The target is the transcriptional activatory protein AadR from Leuconostoc, possibly just one domain of it. Its site brings together a loop near the start of the chain, neighbouring strands and the face of a helix. The binder is a 125-residue nanobody, numbered sequentially rather than by an antibody scheme. All structures and binding effects here are computed predictions, not experimental findings.

Target sequence: MRKLTHPNHNCISETVLFSQLPQDELNMISKQINYIEYAPGETIFDVEDDSDRLLLVHQGKLKISQTSSNGKEQTLYFLNEGDIDGEESLIIGSRHAVTCVAVIKSRICEIRRGDFLTLTKRQPTIGLSLAISIAEKMQKLQTQQANLLTGSVEDRLLKFLKDTAEETDSLSFELPMSKKELAAYLGTIPATLSRNFTKLEEKRIISNSSKGKIVLNITKIDNP

Starting nanobody: DVQLVESGGGSVQAGGSLRLSCAASGKISSLAMVGWFRQAPGKEREGVAAGLVRYGVNYYADSVKGRFTVSLDNAENTVYLQMNSLKPEDTALYYCAAAKEFSNFPFRPSNYDYWGQGTQVTVSS

Folding the sequences together gives this model.
Amino acid sequence: MRKLTHPNHNCISETVLFSQLPQDELNMISKQINYIEYAPGETIFDVEDDSDRLLLVHQGKLKISQTSSNGKEQTLYFLNEGDIDGEESLIIGSRHAVTCVAVIKSRICEIRRGDFLTLTKRQPTIGLSLAISIAEKMQKLQTQQANLLTGSVEDRLLKFLKDTAEETDSLSFELPMSKKELAAYLGTIPATLSRNFTKLEEKRIISNSSKGKIVLNITKIDNP
Amino acid sequence: DVQLVESGGGSVQAGGSLRLSCAASGKISSLAMVGWFRQAPGKEREGVAAGLVRYGVNYYADSVKGRFTVSLDNAENTVYLQMNSLKPEDTALYYCAAAKEFSNFPFRPSNYDYWGQGTQVTVSS
């Protein structure tokens, strides 16, 4: 990791958490924020590390994962630009139960728990902004959980492939995780996932290129 | 799909007021954020004001705080930008934008999914 000088635009001026603070508070908090660059694959925090910082993804993408009881790594979700982590630990105080790793070069704004709490005591309006950020994160995760509980594995797999195509702006792409990880992400087992890949191939909704890429057939997606 | 159409632009003298309107074709209540952006000739598009639809909480760029007000009329599917105490520096093409998802960075154009065509505001000294 590498500490950076703050850019012209930074987490303070750009975020709902801080941008509406009085100027003297903005000046104070700007001295307490660390701006850190992480290379692809670098760990931001690991299991049992103290959760003693609020993290804001200024640029890049982070992966949140855990190791299951059988020793397999399982991707839980991603943190994209504008996402916050550690907000619940600021209030409760805890240790990380998950691992956070940079997927691509990422620049993170970090503030220590004590400094943030001191700021919230002087500026209670930050509490509303923090509560909104937490509520939005919870809604996003609840929606993801509901999708896993109510859709068939085929439906969940197809949705994932469509989302990946949109994220990569291409109908031909590599999976962003292993099939083992994808099975866990979709709330299923590898054997069931494999059967559902086969079903989509048989319906001509997807095909595999010789380079290990998945190709979506947009016409077959609409009319399976 | 949401289509956004701005209106209410025009020319005013410094110190004057204008109210911009942004009519939406879809339900604004289903969106997470609405925003107003502006682009002056030769400059990058910049965020001016934003509203979090679900919470009724609004955010403003420093250059417009206290002068501009965002509001939302769910019944008419319309977003407003009230601009008071206008300055020549406010001269720009103003865009309405909307986002399906919440972001902690409401002034980043890349966080917005739907865009209007823009309405010109010109403030003369």

The nanobody's CDR2 loop meets target Val16 and Gln20 and the helix residues Ile132 and Glu136. Its CDR3 loop reaches from that helix to target Glu14, His58 and Glu81. Every mutant is made from, and compared with, the working design, meaning the best nanobody so far.

How does mutating phenylalanine 102 to isoleucine and arginine 108 to phenylalanine, both in CDR3, affect affinity? Predicted affinity falls sharply. Phe102 lay against the target helix, while Arg108 formed salt bridges with target Glu14 and Glu81 and hydrogen bonds with His58. The mutant cannot be placed reliably. Removing a positive charge from between two acids is plausibly costly, but either mutation could be responsible.

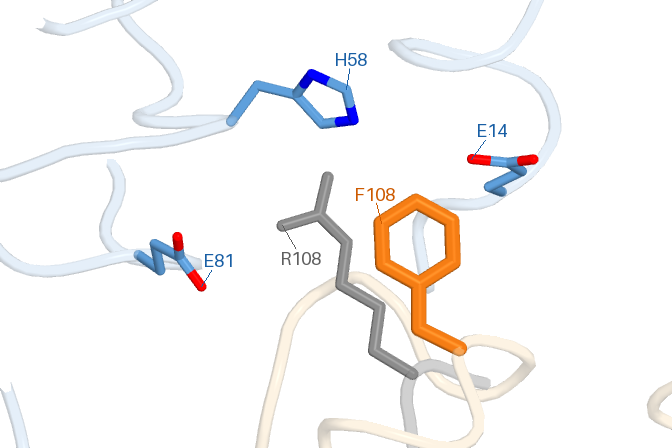
Arginine 108 to phenylalanine near target Glu14, His58 and Glu81, with the old side chain gray, the new one orange and target residues blue. Dashes in these pictures mark polar contacts in a single prediction; only those that persist from model to model count as bonds in the text.

Is binding increased, decreased or unchanged by valine 57 to leucine in CDR2? It is predicted to be essentially unchanged. Valine only grazes target Leu128 and Ile132. The longer leucine reaches Leu128, but binder Leu52 loses contact with Ile132, so the changes may cancel. The starting nanobody remains the working design.

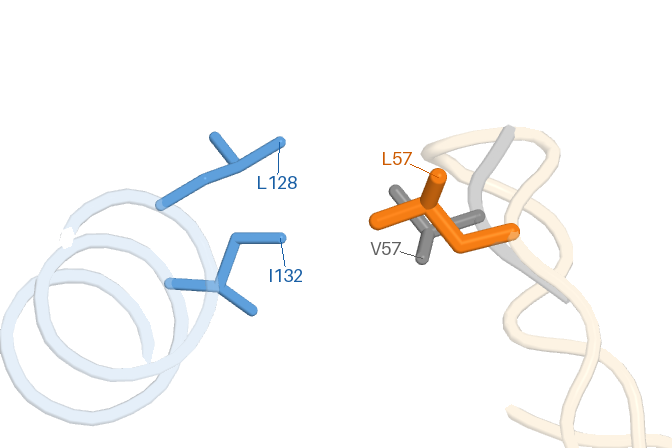
Valine 57 to leucine near target Leu128 and Ile132.

Is pairing tyrosine 59 to lysine in CDR2 with phenylalanine 105 to tyrosine in CDR3 affinity-enhancing, affinity-reducing or neutral? It is neutral in the model, and is set aside. Position 59 trades packing on target Val16 and Gln20 for contact with Glu14 and a hydrogen bond to the Ser13 backbone. Tyr105 bonds to the target's Cys11 backbone but gives up Val57 and Glu81. Gains and losses appear to balance.

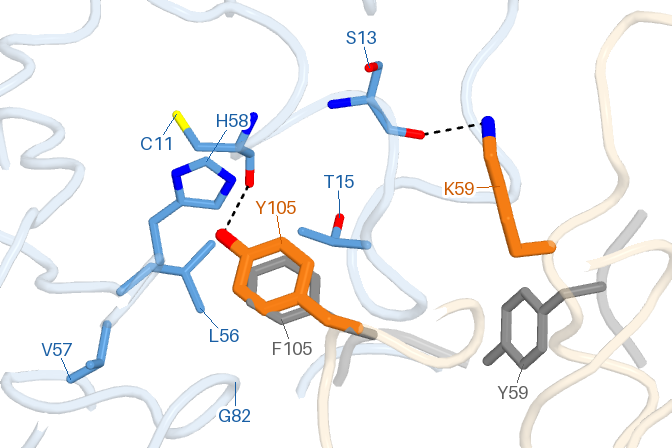
Phenylalanine 105 to tyrosine and tyrosine 59 to lysine, with target Cys11, Ser13, Leu56 and His58.

Would serine 103 to asparagine in CDR3 keep, gain or lose binding? It is expected to keep it. Serine hardly reaches the target, whereas the longer asparagine hydrogen-bonds to the backbone of target Glu81. That bond brings no clear benefit here, and the working design stays.

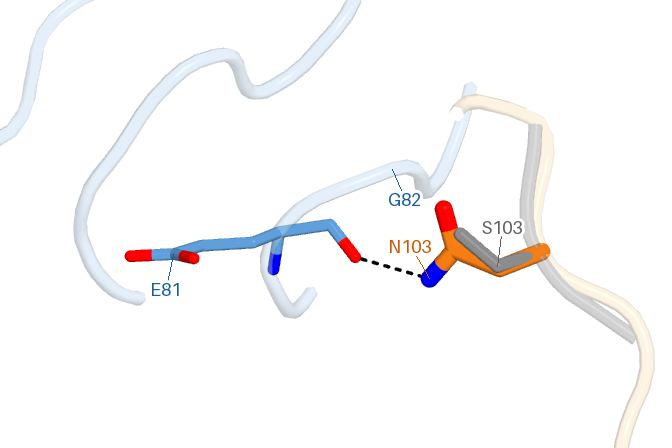
Serine 103 to asparagine near target Glu81 and Gly82.

Does tyrosine 55 to leucine in CDR2 make a better binder? No, it is predicted to be far poorer. Tyrosine rests on target Ile132 and Glu136 and hydrogen-bonds to the latter. Leucine has neither ring nor hydroxyl, which may be why the model finds no dependable arrangement for the complex.

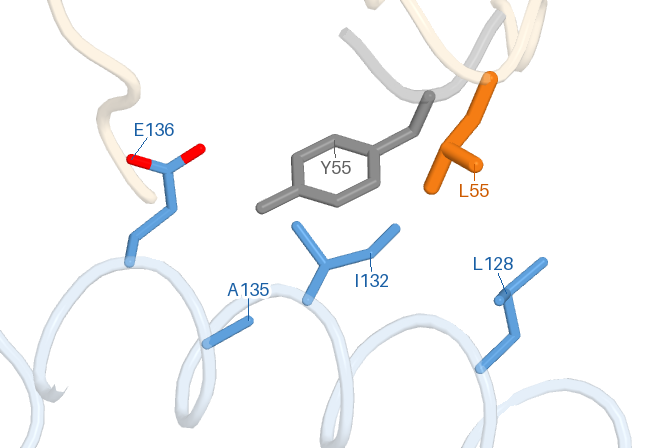
Tyrosine 55 to leucine near target Leu128, Ile132 and Glu136.

What do phenylalanine 102 to lysine and phenylalanine 107 to alanine, both in CDR3, do to affinity? Computed affinity drops steeply. Phe102 covered target Ile132, Ser133 and Glu136, while Phe107 only brushed Ser13. The mutant's placement is uncertain. Losing the ring on the helix seems the likelier cause, though the mutations are not separated.

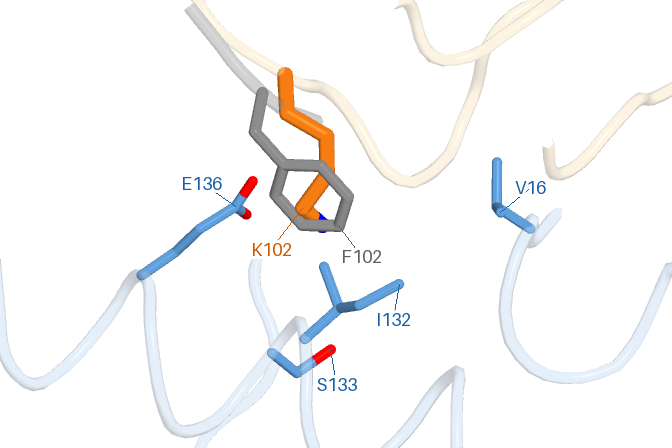
Phenylalanine 102 to lysine near target Val16, Ile132, Ser133 and Glu136.

Does binding rise, fall or hold with tyrosine 55 to arginine in CDR2 and serine 103 to valine in CDR3? It falls a long way in the prediction. Arg55 forms a salt bridge with target Glu136 but lacks tyrosine's packing, and binder Phe102 comes away from Ile132. Val103 merely skims target Val16. Charge pairing seems a poor substitute for covering the helix, although valine may share the blame.

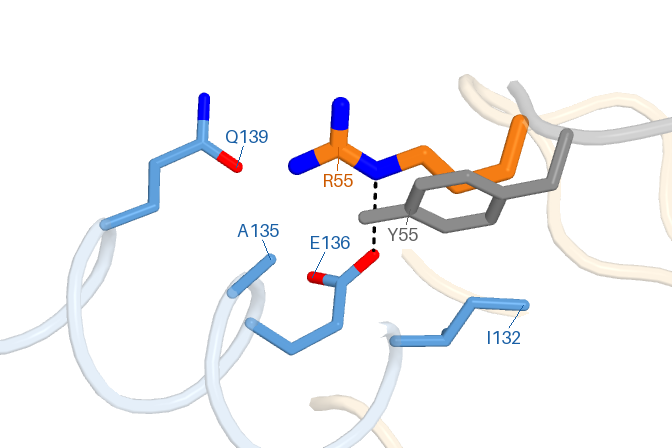
Tyrosine 55 to arginine near target Ile132, Glu136 and Gln139.

Are serine 103 to asparagine and proline 106 to isoleucine, together in CDR3, enhancing, reducing or neutral? They enhance predicted affinity, and this mutant becomes the working design. Asn103 again bonds to the target's Glu81 backbone. Ile106 keeps proline's contact with target Val16 and adds a backbone-to-backbone hydrogen bond with Glu14. Unlike proline, isoleucine has a backbone NH to donate. Since Asn103 alone was neutral, Ile106 probably brings the gain, by itself or with Asn103's help.

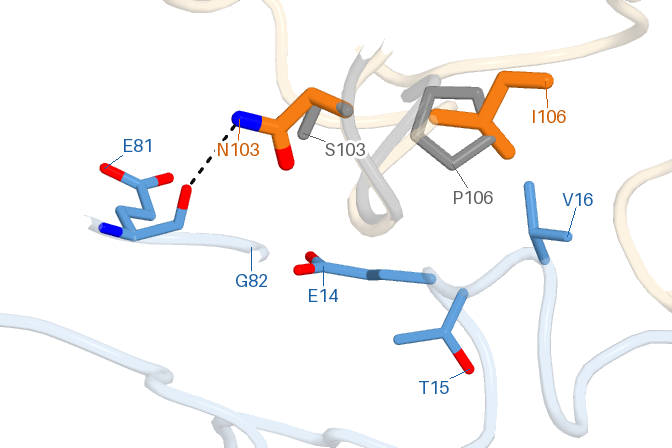
Proline 106 to isoleucine and serine 103 to asparagine, with target Glu14, Val16 and Glu81.

Should asparagine 111 to serine in CDR3 keep, gain or lose binding? It is expected to gain, and is carried forward. Asparagine scarcely touched target Glu81, and serine makes no lasting contact. Binder Arg108 now leans on target His58, but the contacts do not clearly explain the improvement.

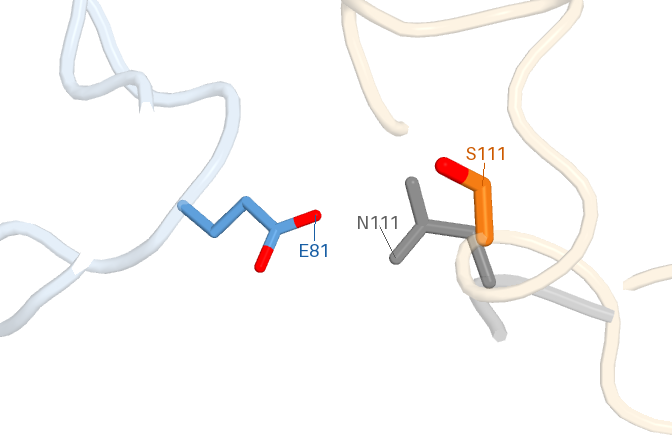
Asparagine 111 to serine near target Glu81.

Is the nanobody better with phenylalanine 105 to tyrosine and phenylalanine 107 to asparagine in CDR3? No, its modelled binding is much poorer. Tyr105 bonds to the target's Cys11 backbone but loses packing on Cys11 and Glu81. In the working design, Phe107 lies against target Glu14 and shares a backbone hydrogen bond with it; Asn107 loses the bond and nearly all contact. A small polar residue may support this stretch poorly, though both mutations could contribute.

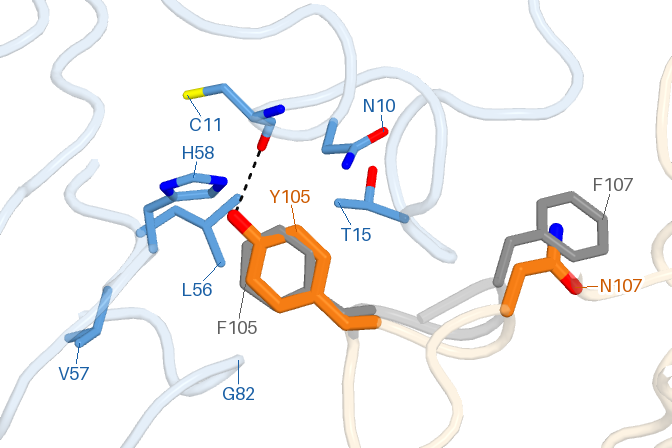
Phenylalanine 105 to tyrosine and phenylalanine 107 to asparagine, with target Cys11, Thr15, Leu56 and His58.

How does affinity respond to valine 57 to leucine in CDR2 plus phenylalanine 107 to leucine in CDR3? Predicted affinity increases, and both mutations join the working design. Leu57, like valine, only grazes target Leu128 and Ile132. Leu107 preserves the packing and backbone bond with target Glu14, and binder Arg108 now also packs there. Leu57's earlier neutrality hints that Leu107 matters more, but that comparison used a different background.

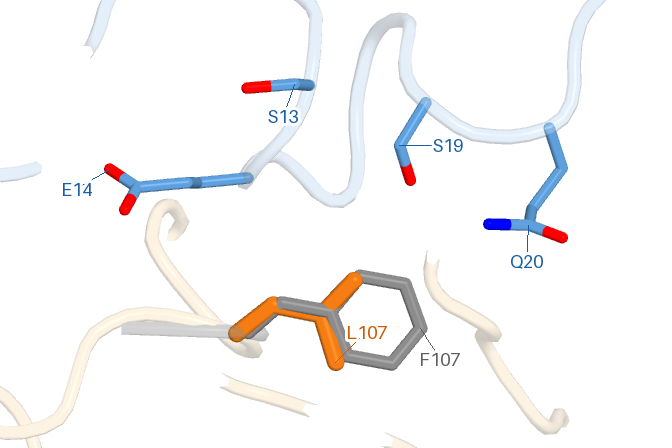
Phenylalanine 107 to leucine near target Ser13, Glu14, Ser19 and Gln20.

Is binding increased, decreased or unchanged by phenylalanine 105 to isoleucine with arginine 108 to lysine in CDR3? It is decreased in the model, so neither is kept. Phe105 fills a pocket lined by target Cys11, Thr15, Leu56, Val57, His58, Glu81 and Gly82; isoleucine touches only His58 and Gly82. Lysine keeps the salt bridge to target Glu81 but loses Glu14, probably because its single amino group cannot span partners as arginine's broad tip does. Either loss could matter.

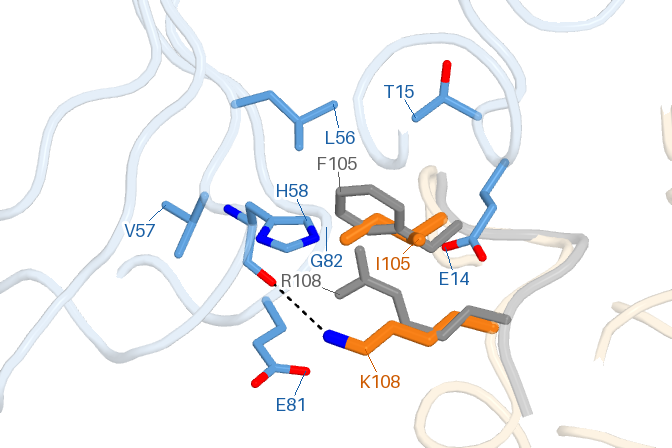
Phenylalanine 105 to isoleucine and arginine 108 to lysine, with target Glu14, Leu56, His58 and Glu81.

Is leucine 107 to tyrosine in CDR3 enhancing, reducing or neutral? It reduces computed affinity and is discarded. Tyrosine still touches target Glu14 but loses the backbone bond, while the binder's framework residues Tyr60 and Lys65 lose their bonds to target Gln20 and Ser19. Phenylalanine could hold the Glu14 bond, so the added hydroxyl may be what disturbs the fit.

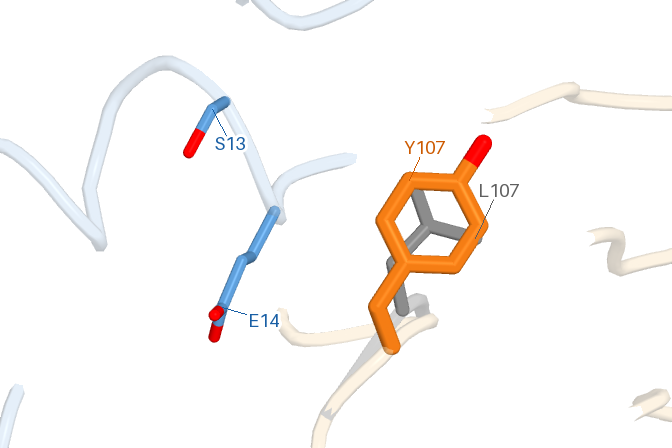
Leucine 107 to tyrosine near target Ser13 and Glu14.

Is tyrosine 55 to valine in CDR2 likely to keep, gain or lose binding? It is predicted to lose binding, and tyrosine stays. Valine still touches target Ile132 but neither packs on nor bonds to Glu136. As with leucine and arginine, the replacement seems unable to provide tyrosine's combination of flat surface and hydrogen bonding.

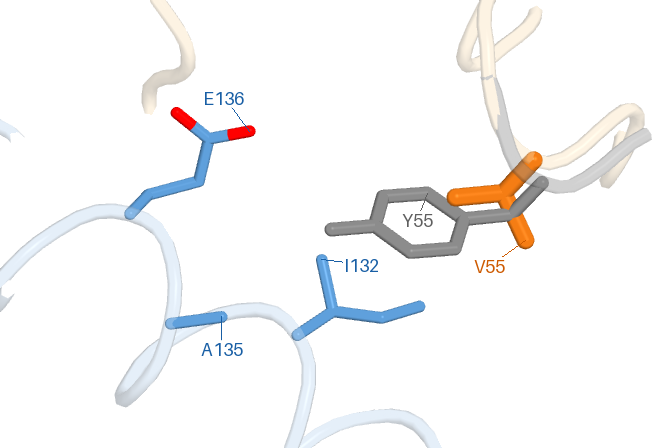
Tyrosine 55 to valine near target Ile132, Ala135 and Glu136.

Does phenylalanine 105 to leucine in CDR3 give a better binder? No, it is modelled as poorer and is not kept. Leucine retains target His58, Glu81 and Gly82 but loses Cys11, Thr15, Leu56 and Val57. Neighbouring binder Asn104 also loses hydrogen bonds to the backbone of target Val16 and Leu17. Hydrophobic character alone is apparently insufficient without the ring's reach.

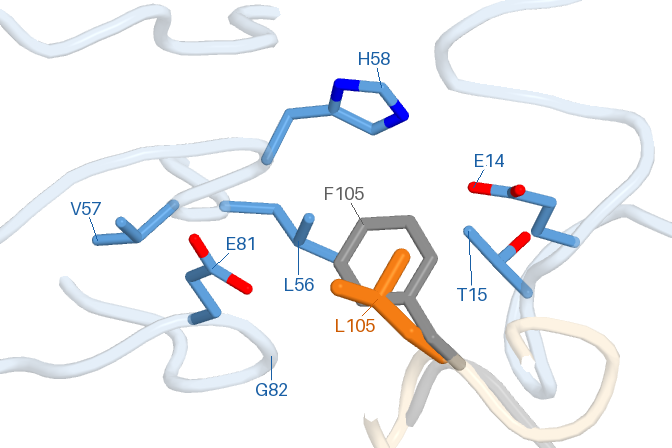
Phenylalanine 105 to leucine near target Thr15, Leu56, Val57 and His58.

What is the effect on affinity of tyrosine 59 to phenylalanine in CDR2 with phenylalanine 105 to tyrosine in CDR3? Predicted affinity decreases, leaving the working design in place. Phe59 preserves the packing on target Val16 and Gln20. Tyr105 again bonds to the target's Cys11 backbone but loses Val57, and binder Arg108 stops packing on Glu14 and His58. The hydroxyl may shift the ring unhelpfully, although Tyr105 is never tested alone.

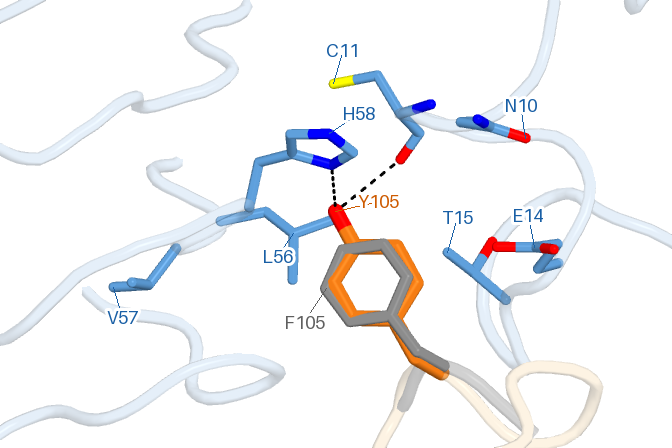
Phenylalanine 105 to tyrosine near target Cys11, Glu14, Leu56 and His58.

The best design overall carries valine 57 to leucine, serine 103 to asparagine, proline 106 to isoleucine, phenylalanine 107 to leucine and asparagine 111 to serine. Its interface is modelled with confidence, and its predicted binding is far better than the starting nanobody's.

Final nanobody: DVQLVESGGGSVQAGGSLRLSCAASGKISSLAMVGWFRQAPGKEREGVAAGLVRYGLNYYADSVKGRFTVSLDNAENTVYLQMNSLKPEDTALYYCAAAKEFNNFILRPSSYDYWGQGTQVTVSS

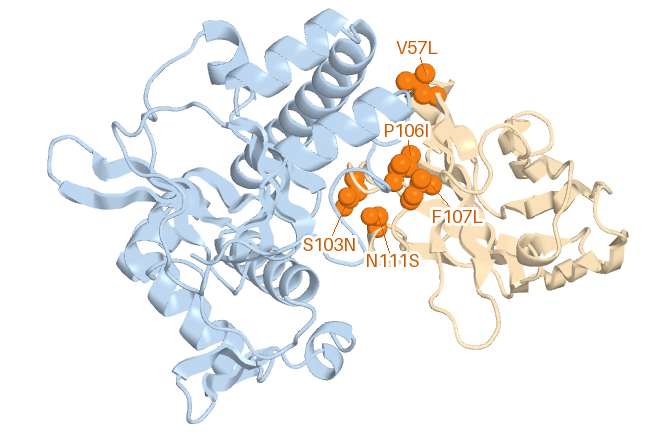
The final complex, with the target pale blue, the binder pale orange and side chains that differ from the start as orange spheres.

For this target, the predictions favor aromatic binder residues at the main packing sites: Phe105 in the pocket around target Leu56 and His58, and Tyr55 on target Ile132 and Glu136. They also support keeping Phe102 on that helix and Arg108 between target Glu14 and Glu81, though these two were changed only alongside other mutations. Along the target loop, they favor hydrophobic Ile106 and Leu107, whose backbones pair with Glu14, beside Asn104, which bonds to target Val16 and Leu17. Serine is preferred to asparagine at binder position 111, for unclear reasons. The predictions argue against aliphatic replacements at binder positions 55 and 105, against tyrosine and possibly other polar residues at 107, and against trading a well-packed ring for a charge on the target helix.